Student: Which surface does this nanobody cover on its target, an HTH arsR-type domain-containing protein?

The target sequence is: MDLLEIFKALSNPTRLQILKGLKDPAKNFPPQDEGDVHTVGVCVSSIQEGIGLSQSTVSGYLATLQRVGLVEVRRIGQWTYYKRNEATISALAEIIGKDL

The starting nanobody is: EVQLVESGGGLVQPGRSLTLSCAASGFTSPPNYMGWYRQAPGKQRELVAAINAAGIRYADSVKGRFTISRDNAKNSIYLQMNSLRPEDTALYYCAATEATSDGFQFYWGQGTQVTVSS

Folding the sequences together gives this model.
Amino acid sequence: MDLLEIFKALSNPTRLQILKGLKDPAKNFPPQDEGDVHTVGVCVSSIQEGIGLSQSTVSGYLATLQRVGLVEVRRIGQWTYYKRNEATISALAEIIGKDL
Amino acid sequence: EVQLVESGGGLVQPGRSLTLSCAASGFTSPPNYMGWYRQAPGKQRELVAAINAAGIRYADSVKGRFTISRDNAKNSIYLQMNSLRPEDTALYYCAATEATSDGFQFYWGQGTQVTVSS
Repeated sequence: MDLLEIFKALSNPTRLQILKGLKDPAKNFPPQDEGDVHTVGVCVSSIQEGIGLSQSTVSGYLATLQRVGLVEVRRIGQWTYYKRNEATISALAEIIGKDL
Repeated sequence: EVQLVESGGGLVQPGRSLTLSCAASGFTSPPNYMGWYRQAPGKQRELVAAINAAGIRYADSVKGRFTISRDNAKNSIYLQMNSLRPEDTALYYCAATEATSDGFQFYWGQGTQVTVSS
């Protein structure tokens, strides 16, 4: 786990909002055209629509979160989906509470 | 309290027009996304039109007939529905997202009924 890179990834209000939204994706994002949010996660287009930023900006935010392991990415056909990485987030919480 | 209040629904004949309105209130900051969804009896809720800073999206079934617009000063969106068909009969919902320091929140209105029948 690269702690500094995780803190850098979290030091953006929109990336933090995306991560928080993924805690209850069916409630927090617009309905998606394909795939069940509980099974595959939230597709990029639903995240983009909810945020209201360009697709390249949203994709960059998601790539940053994925690169540090805070979200997982899954591609099924032409659709790309994101979920929270609960293992990473749990490990981070323990490090903060015990080592910092 | 966040509120989305739809109005303008009703009973109309095929080929006629309606304008739906949705007024948003109680948001901490202007909604990032606003849109119209509809649900016909026995069907799943589907997108009709949505607007955000990146642009506008329409369902294929309404493209060229319906127009979404937004009045940022009133925090309102409108749906101009032209050339209405019986298959447009549905409960029409306004929806919006709010981005706050606590995350995203997605809100639904109560809906306004549109019935297209002779």

Tutor: It covers helical residues around Q17, K20, N28 and Q48 to I51, plus the loops carrying F29 to D33 and G52 to S54. Numbering is sequential along each chain, with no antibody scheme. All the structures and binding changes here are computed predictions, not measurements.

Student: Each variant is compared with the baseline, the best design so far. What about F106Y in CDR3? The phenylalanine rests against target N28, F29, P30 and P31.

Tutor: It is expected to reduce affinity. No reliable bound structure emerges, so I can only infer that the added hydroxyl fits this largely nonpolar patch poorly.

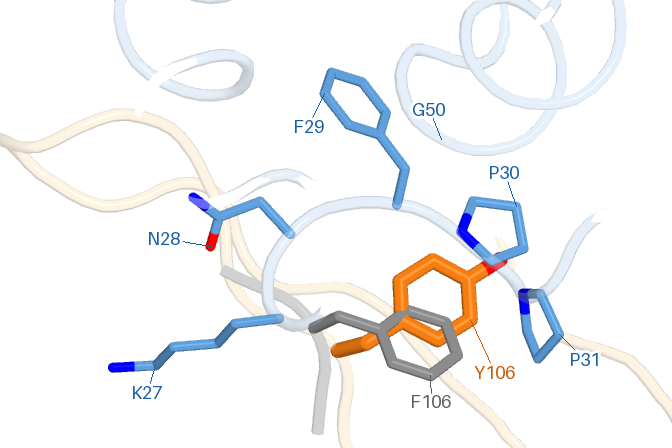
F106Y near target N28 to P31, with the old side chain gray, the new one orange and target residues blue. Only one of the repeated predictions is pictured each time, with dashes for its possible hydrogen bonds; the discussion ignores those that don't recur across predictions.

Student: And N52H in CDR2? The asparagine hydrogen-bonds to the backbone of target E49 and lies against G52.

Tutor: The predicted effect is negative, and the binder's placement becomes uncertain. A bulkier ring may be unable to reproduce the amide's hydrogen bond.

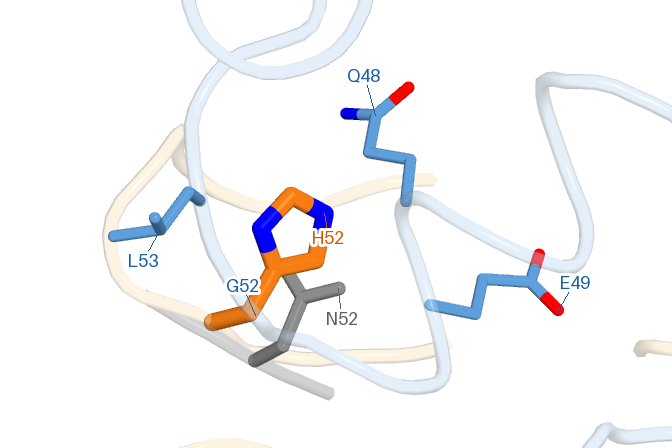
N52H beside target E49 and G52.

Student: In CDR1, Y33 contacts target P30, E49 and G50. What does Y33H do?

Tutor: Computed binding goes down. There is no dependable pose, but the smaller, more polar histidine probably covers that surface less well.

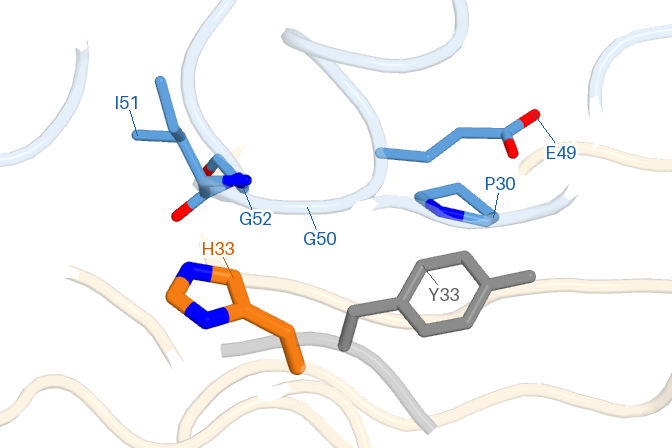
Y33H with target P30, E49 and G50.

Student: What of S101Y in CDR3, where the serine's backbone hydrogen-bonds to target K20?

Tutor: Predicted binding is essentially unchanged, so serine stays. Tyrosine keeps that bond and leans on K20, while binder T97 meets target P30. However, binder N32 loses its bond to target I51, and binder F104 leaves target I18, so gains and losses may cancel.

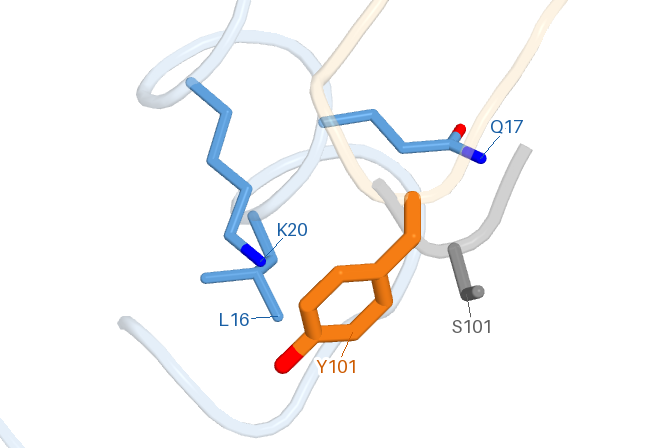
S101Y near target Q17 and K20.

Student: What if F106L replaces the ring lying along target N28 to P31?

Tutor: That is a better predicted binder, and it becomes the baseline. Leucine retains only the contact with N28, so the contacts don't explain the gain. Perhaps a smaller hydrophobic group is easier to accommodate.

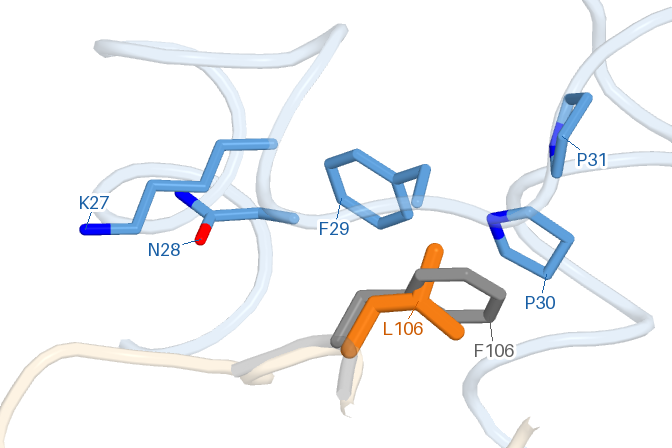
F106L alongside target N28 to P31.

Student: Then L106T, changing the leucine that sits against target N28?

Tutor: The modelled interaction gets much weaker, with no convincing pose. Threonine is shorter, more polar and branched next to the backbone, any of which could spoil the fit.

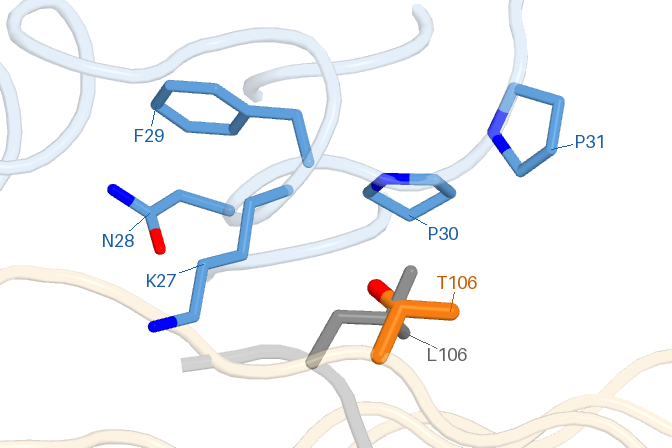
L106T alongside target K27 to P31.

Student: A54 in CDR2 only grazes target Q48, G52 and L53. How does A54V fare?

Tutor: It is expected to enhance affinity and is carried forward. Valine nestles against target L53, and binder N32 gains contact with target I51. The extra methyl groups plausibly make a hydrophobic contact that alanine hardly reaches.

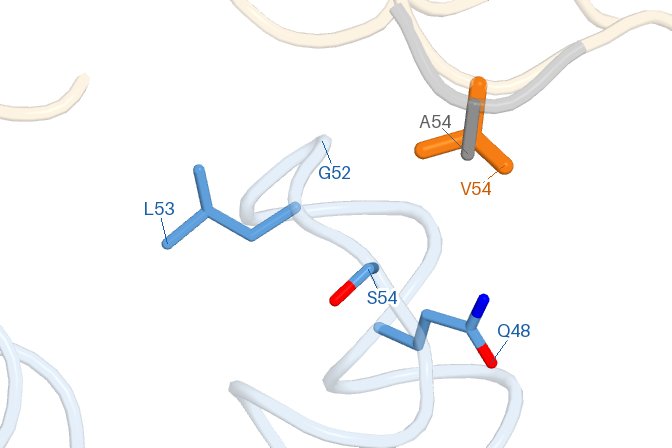
A54V near target Q48, G52 and L53.

Student: And Q105N in CDR3? The glutamine just brushes target N28.

Tutor: The predicted effect is about neutral, and the baseline stands. Asparagine brushes N28 too, while binder N32 loses its packing against target I51. Shortening the amide seems to matter little.

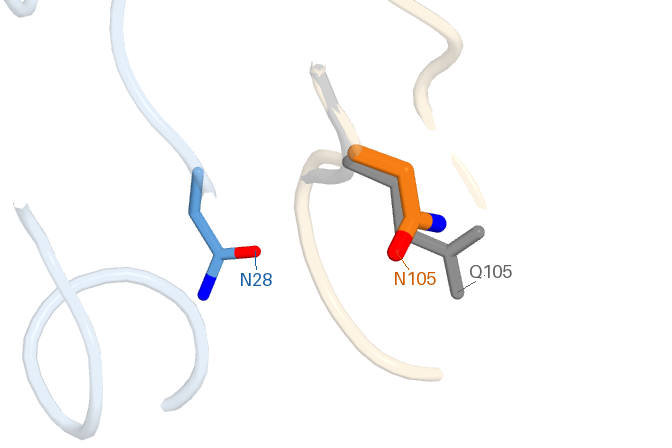
Q105N beside target N28.

Student: What about Q105S, at that same glancing contact with target N28?

Tutor: Computed binding goes up, so serine joins the baseline. It scarcely meets N28, and binder N32 again loses its packing against target I51. These are the same contacts as with asparagine, so they leave the gain unexplained.

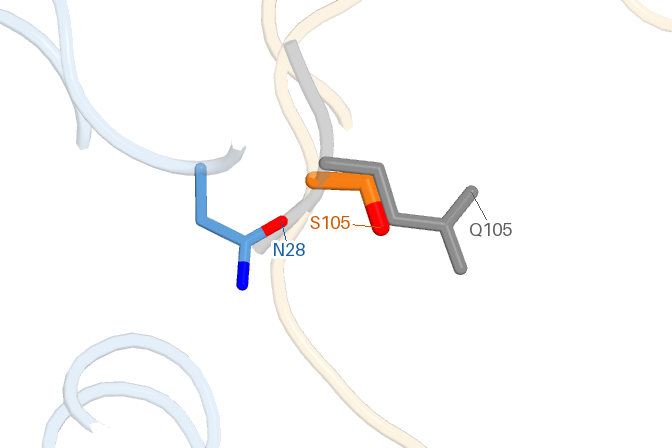
Q105S beside target N28.

Student: Suppose S105G removes that side chain, with its light touch on target N28.

Tutor: The result is a poorer predicted binder. Glycine skims target K27 and N28, and binder L106 gains a backbone hydrogen bond with K27, but binder Y33 and F104 both lose contact with target G50. A more flexible loop may settle differently.

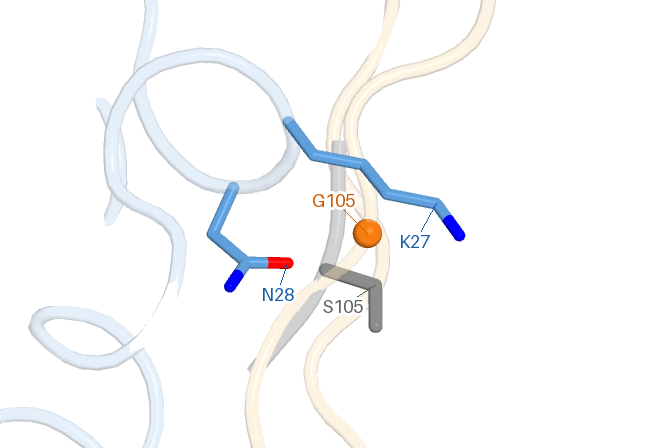
S105G with target K27 and N28.

Student: In this baseline, R57 in CDR2 forms a salt bridge with target E49. What happens with R57H?

Tutor: The predicted effect is strongly negative, and no trustworthy complex results. Histidine is shorter and mostly uncharged, so it probably cannot sustain the salt bridge.

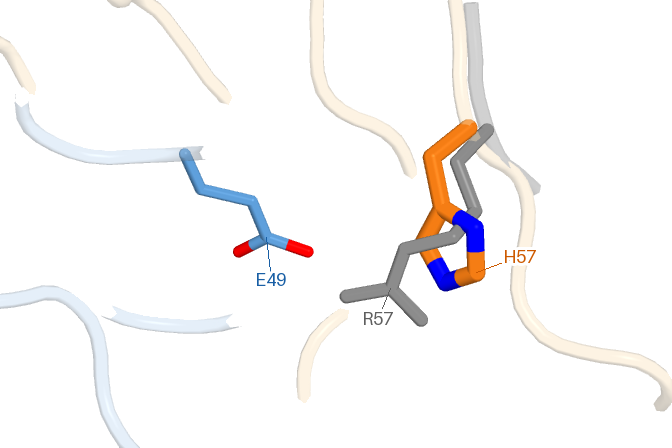
R57H near target E49.

Student: How about L106V, again at the leucine resting on target N28?

Tutor: Computed binding drops sharply, leaving the pose unresolved. Valine is nonpolar, so polarity alone is unlikely to explain the threonine result. Their shared short, beta-branched shape is the likelier problem.

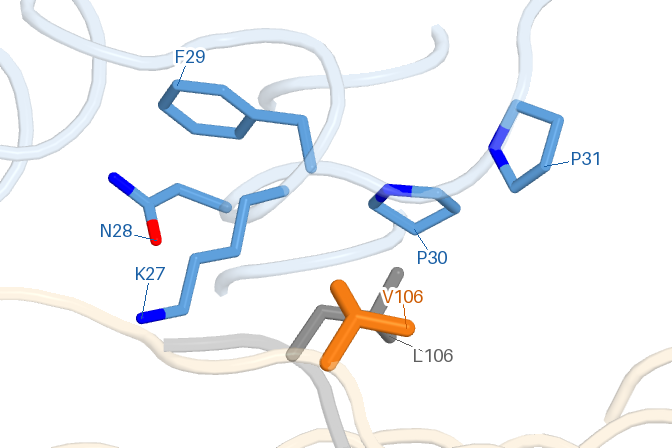
L106V alongside target K27 to P31.

Student: T97 in CDR3 now presses against target G50 and hydrogen-bonds to its backbone. What does T97S do?

Tutor: It is expected to reduce affinity. Serine keeps the hydrogen bond but loses the packing, which suggests that threonine's methyl group contributes. Having no side chain, target G50 allows such close approaches.

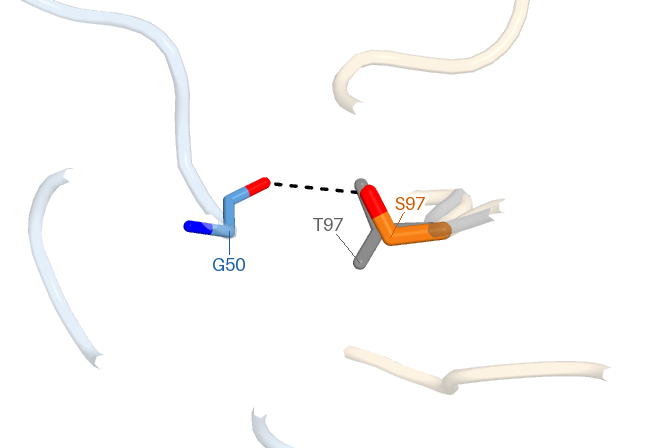
T97S beside target G50.

Student: And F104S? That CDR3 ring contacts target Q17, F29, G50 and I51.

Tutor: The modelled interaction gets far weaker, with no credible bound arrangement. Phenylalanine spans several segments of the target, and a small polar serine would presumably leave that space empty.

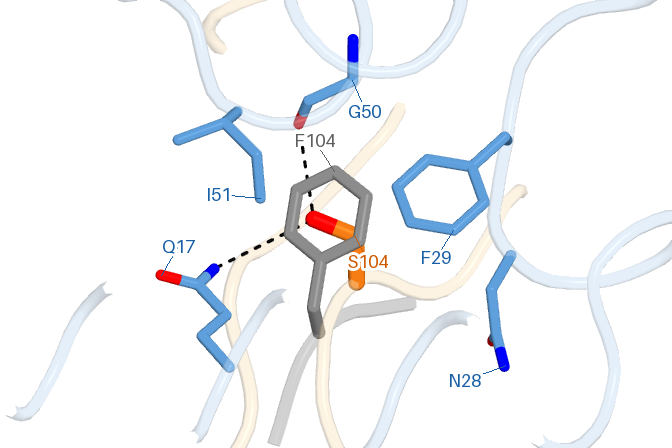
F104S among target Q17, F29, G50 and I51.

Student: What if L106F restores the original ring, where leucine touches target N28?

Tutor: Computed binding goes down, so leucine stays. The ring again covers target N28 to P31, and its backbone bonds with K27, but binder Y33 and F104 lose target G50. Extra contact here may come at the cost of the fit elsewhere.

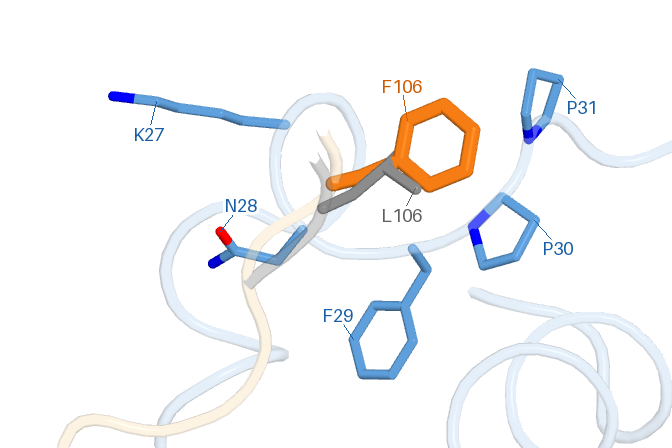
L106F alongside target K27 to P31.

Student: How does Y33R fare, replacing the tyrosine over target P30, E49 and G50?

Tutor: It is a much poorer predicted binder, and its placement is unclear. Although target E49 offers a negative charge, this result and Y33H both suggest that the site favors tyrosine's broad aromatic face.

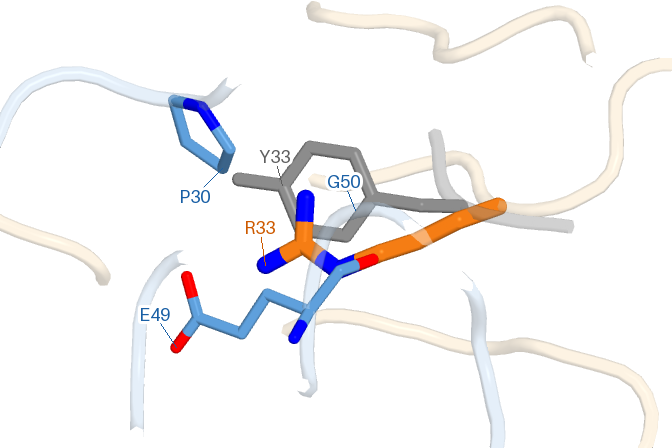
Y33R with target P30, E49 and G50.

Student: D102 in CDR3 makes only marginal contact with target K20. What about D102E?

Tutor: The predicted effect is positive, and the mutation is kept. Glutamate still hardly reaches K20. Its longer arm might place the charge more favorably near the lysine, but no salt bridge appears to confirm that.

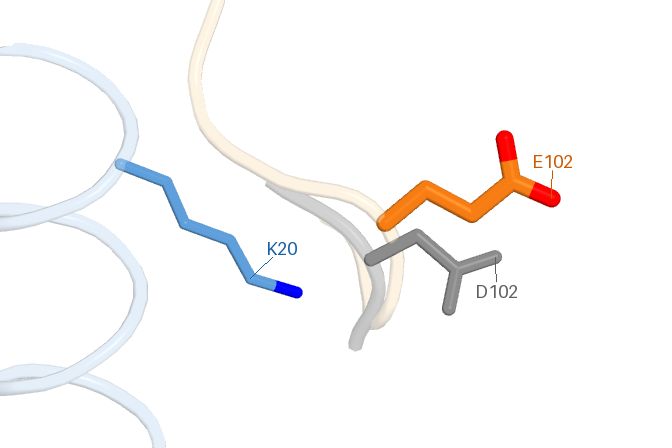
D102E near target K20.

Student: And A53L in CDR2, where alanine grazes target G52?

Tutor: The modelled interaction gets weaker. Leucine also only grazes G52, so the added bulk finds no new partner, and the contacts give no clear reason for the loss.

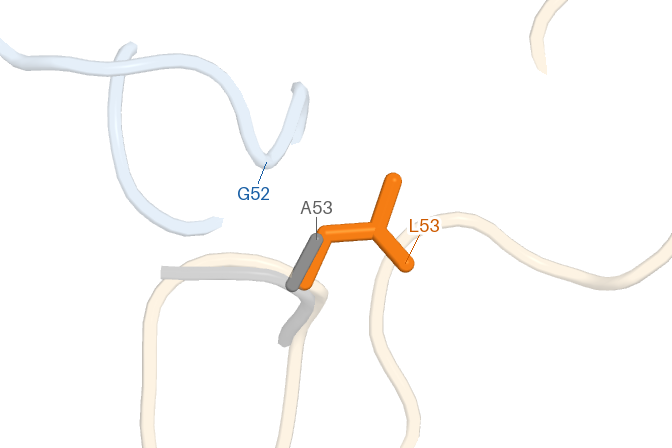
A53L beside target G52.

Student: Binder R57 now forms salt bridges with target D33 and E49, and lies along E49. What does R57Y do?

Tutor: It is expected to reduce affinity greatly, and no reliable pose emerges. As with histidine, the likely cause is losing a long, positively charged side chain beside acidic residues.

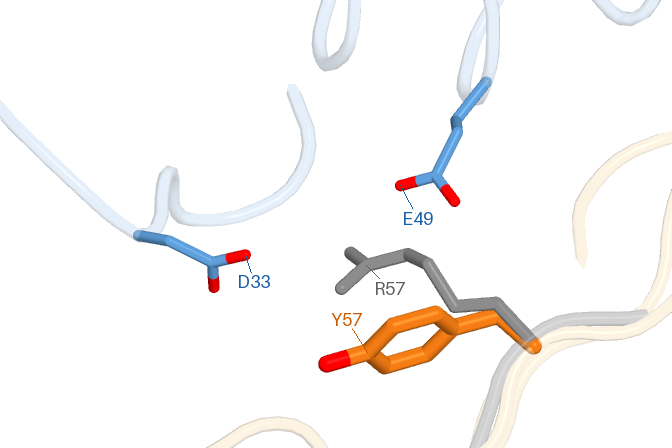
R57Y laid onto the earlier design's pose, with target D33 and E49.

Student: Which design is best overall?

Tutor: The one carrying A54V/D102E/Q105S/F106L. It is a far better predicted binder than the start, though confidence in its modelled interface is only moderate.

Its sequence is: EVQLVESGGGLVQPGRSLTLSCAASGFTSPPNYMGWYRQAPGKQRELVAAINAVGIRYADSVKGRFTISRDNAKNSIYLQMNSLRPEDTALYYCAATEATSEGFSLYWGQGTQVTVSS

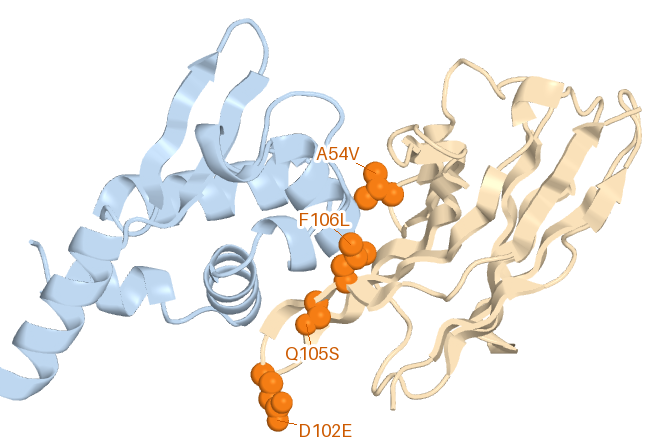
The whole final complex, with the target pale blue, the binder pale orange and side chains that differ from the start as orange spheres.

Student: So what does this target want from a binder?

Tutor: The predictions favor close packing and backbone hydrogen bonds around target E49 to G52. On the binder, that means aromatic rings at Y33 and F104, the amide of N52, and both the hydroxyl and methyl of T97, with R57 supplying positive charge for target D33 and E49. They also favor leucine at binder position 106 against target N28 and valine at 54 against target L53, along with serine at 105 and glutamate at 102, for less evident reasons.

The largest predicted losses come from replacing binder R57, shrinking F104 to serine, putting arginine at 33 or placing a short, beta-branched residue at 106. Aromatic rings at 106, glycine at 105 and leucine at 53 are also disfavored. Preserving the fit around target G50 appears to matter more than adding contacts nearby.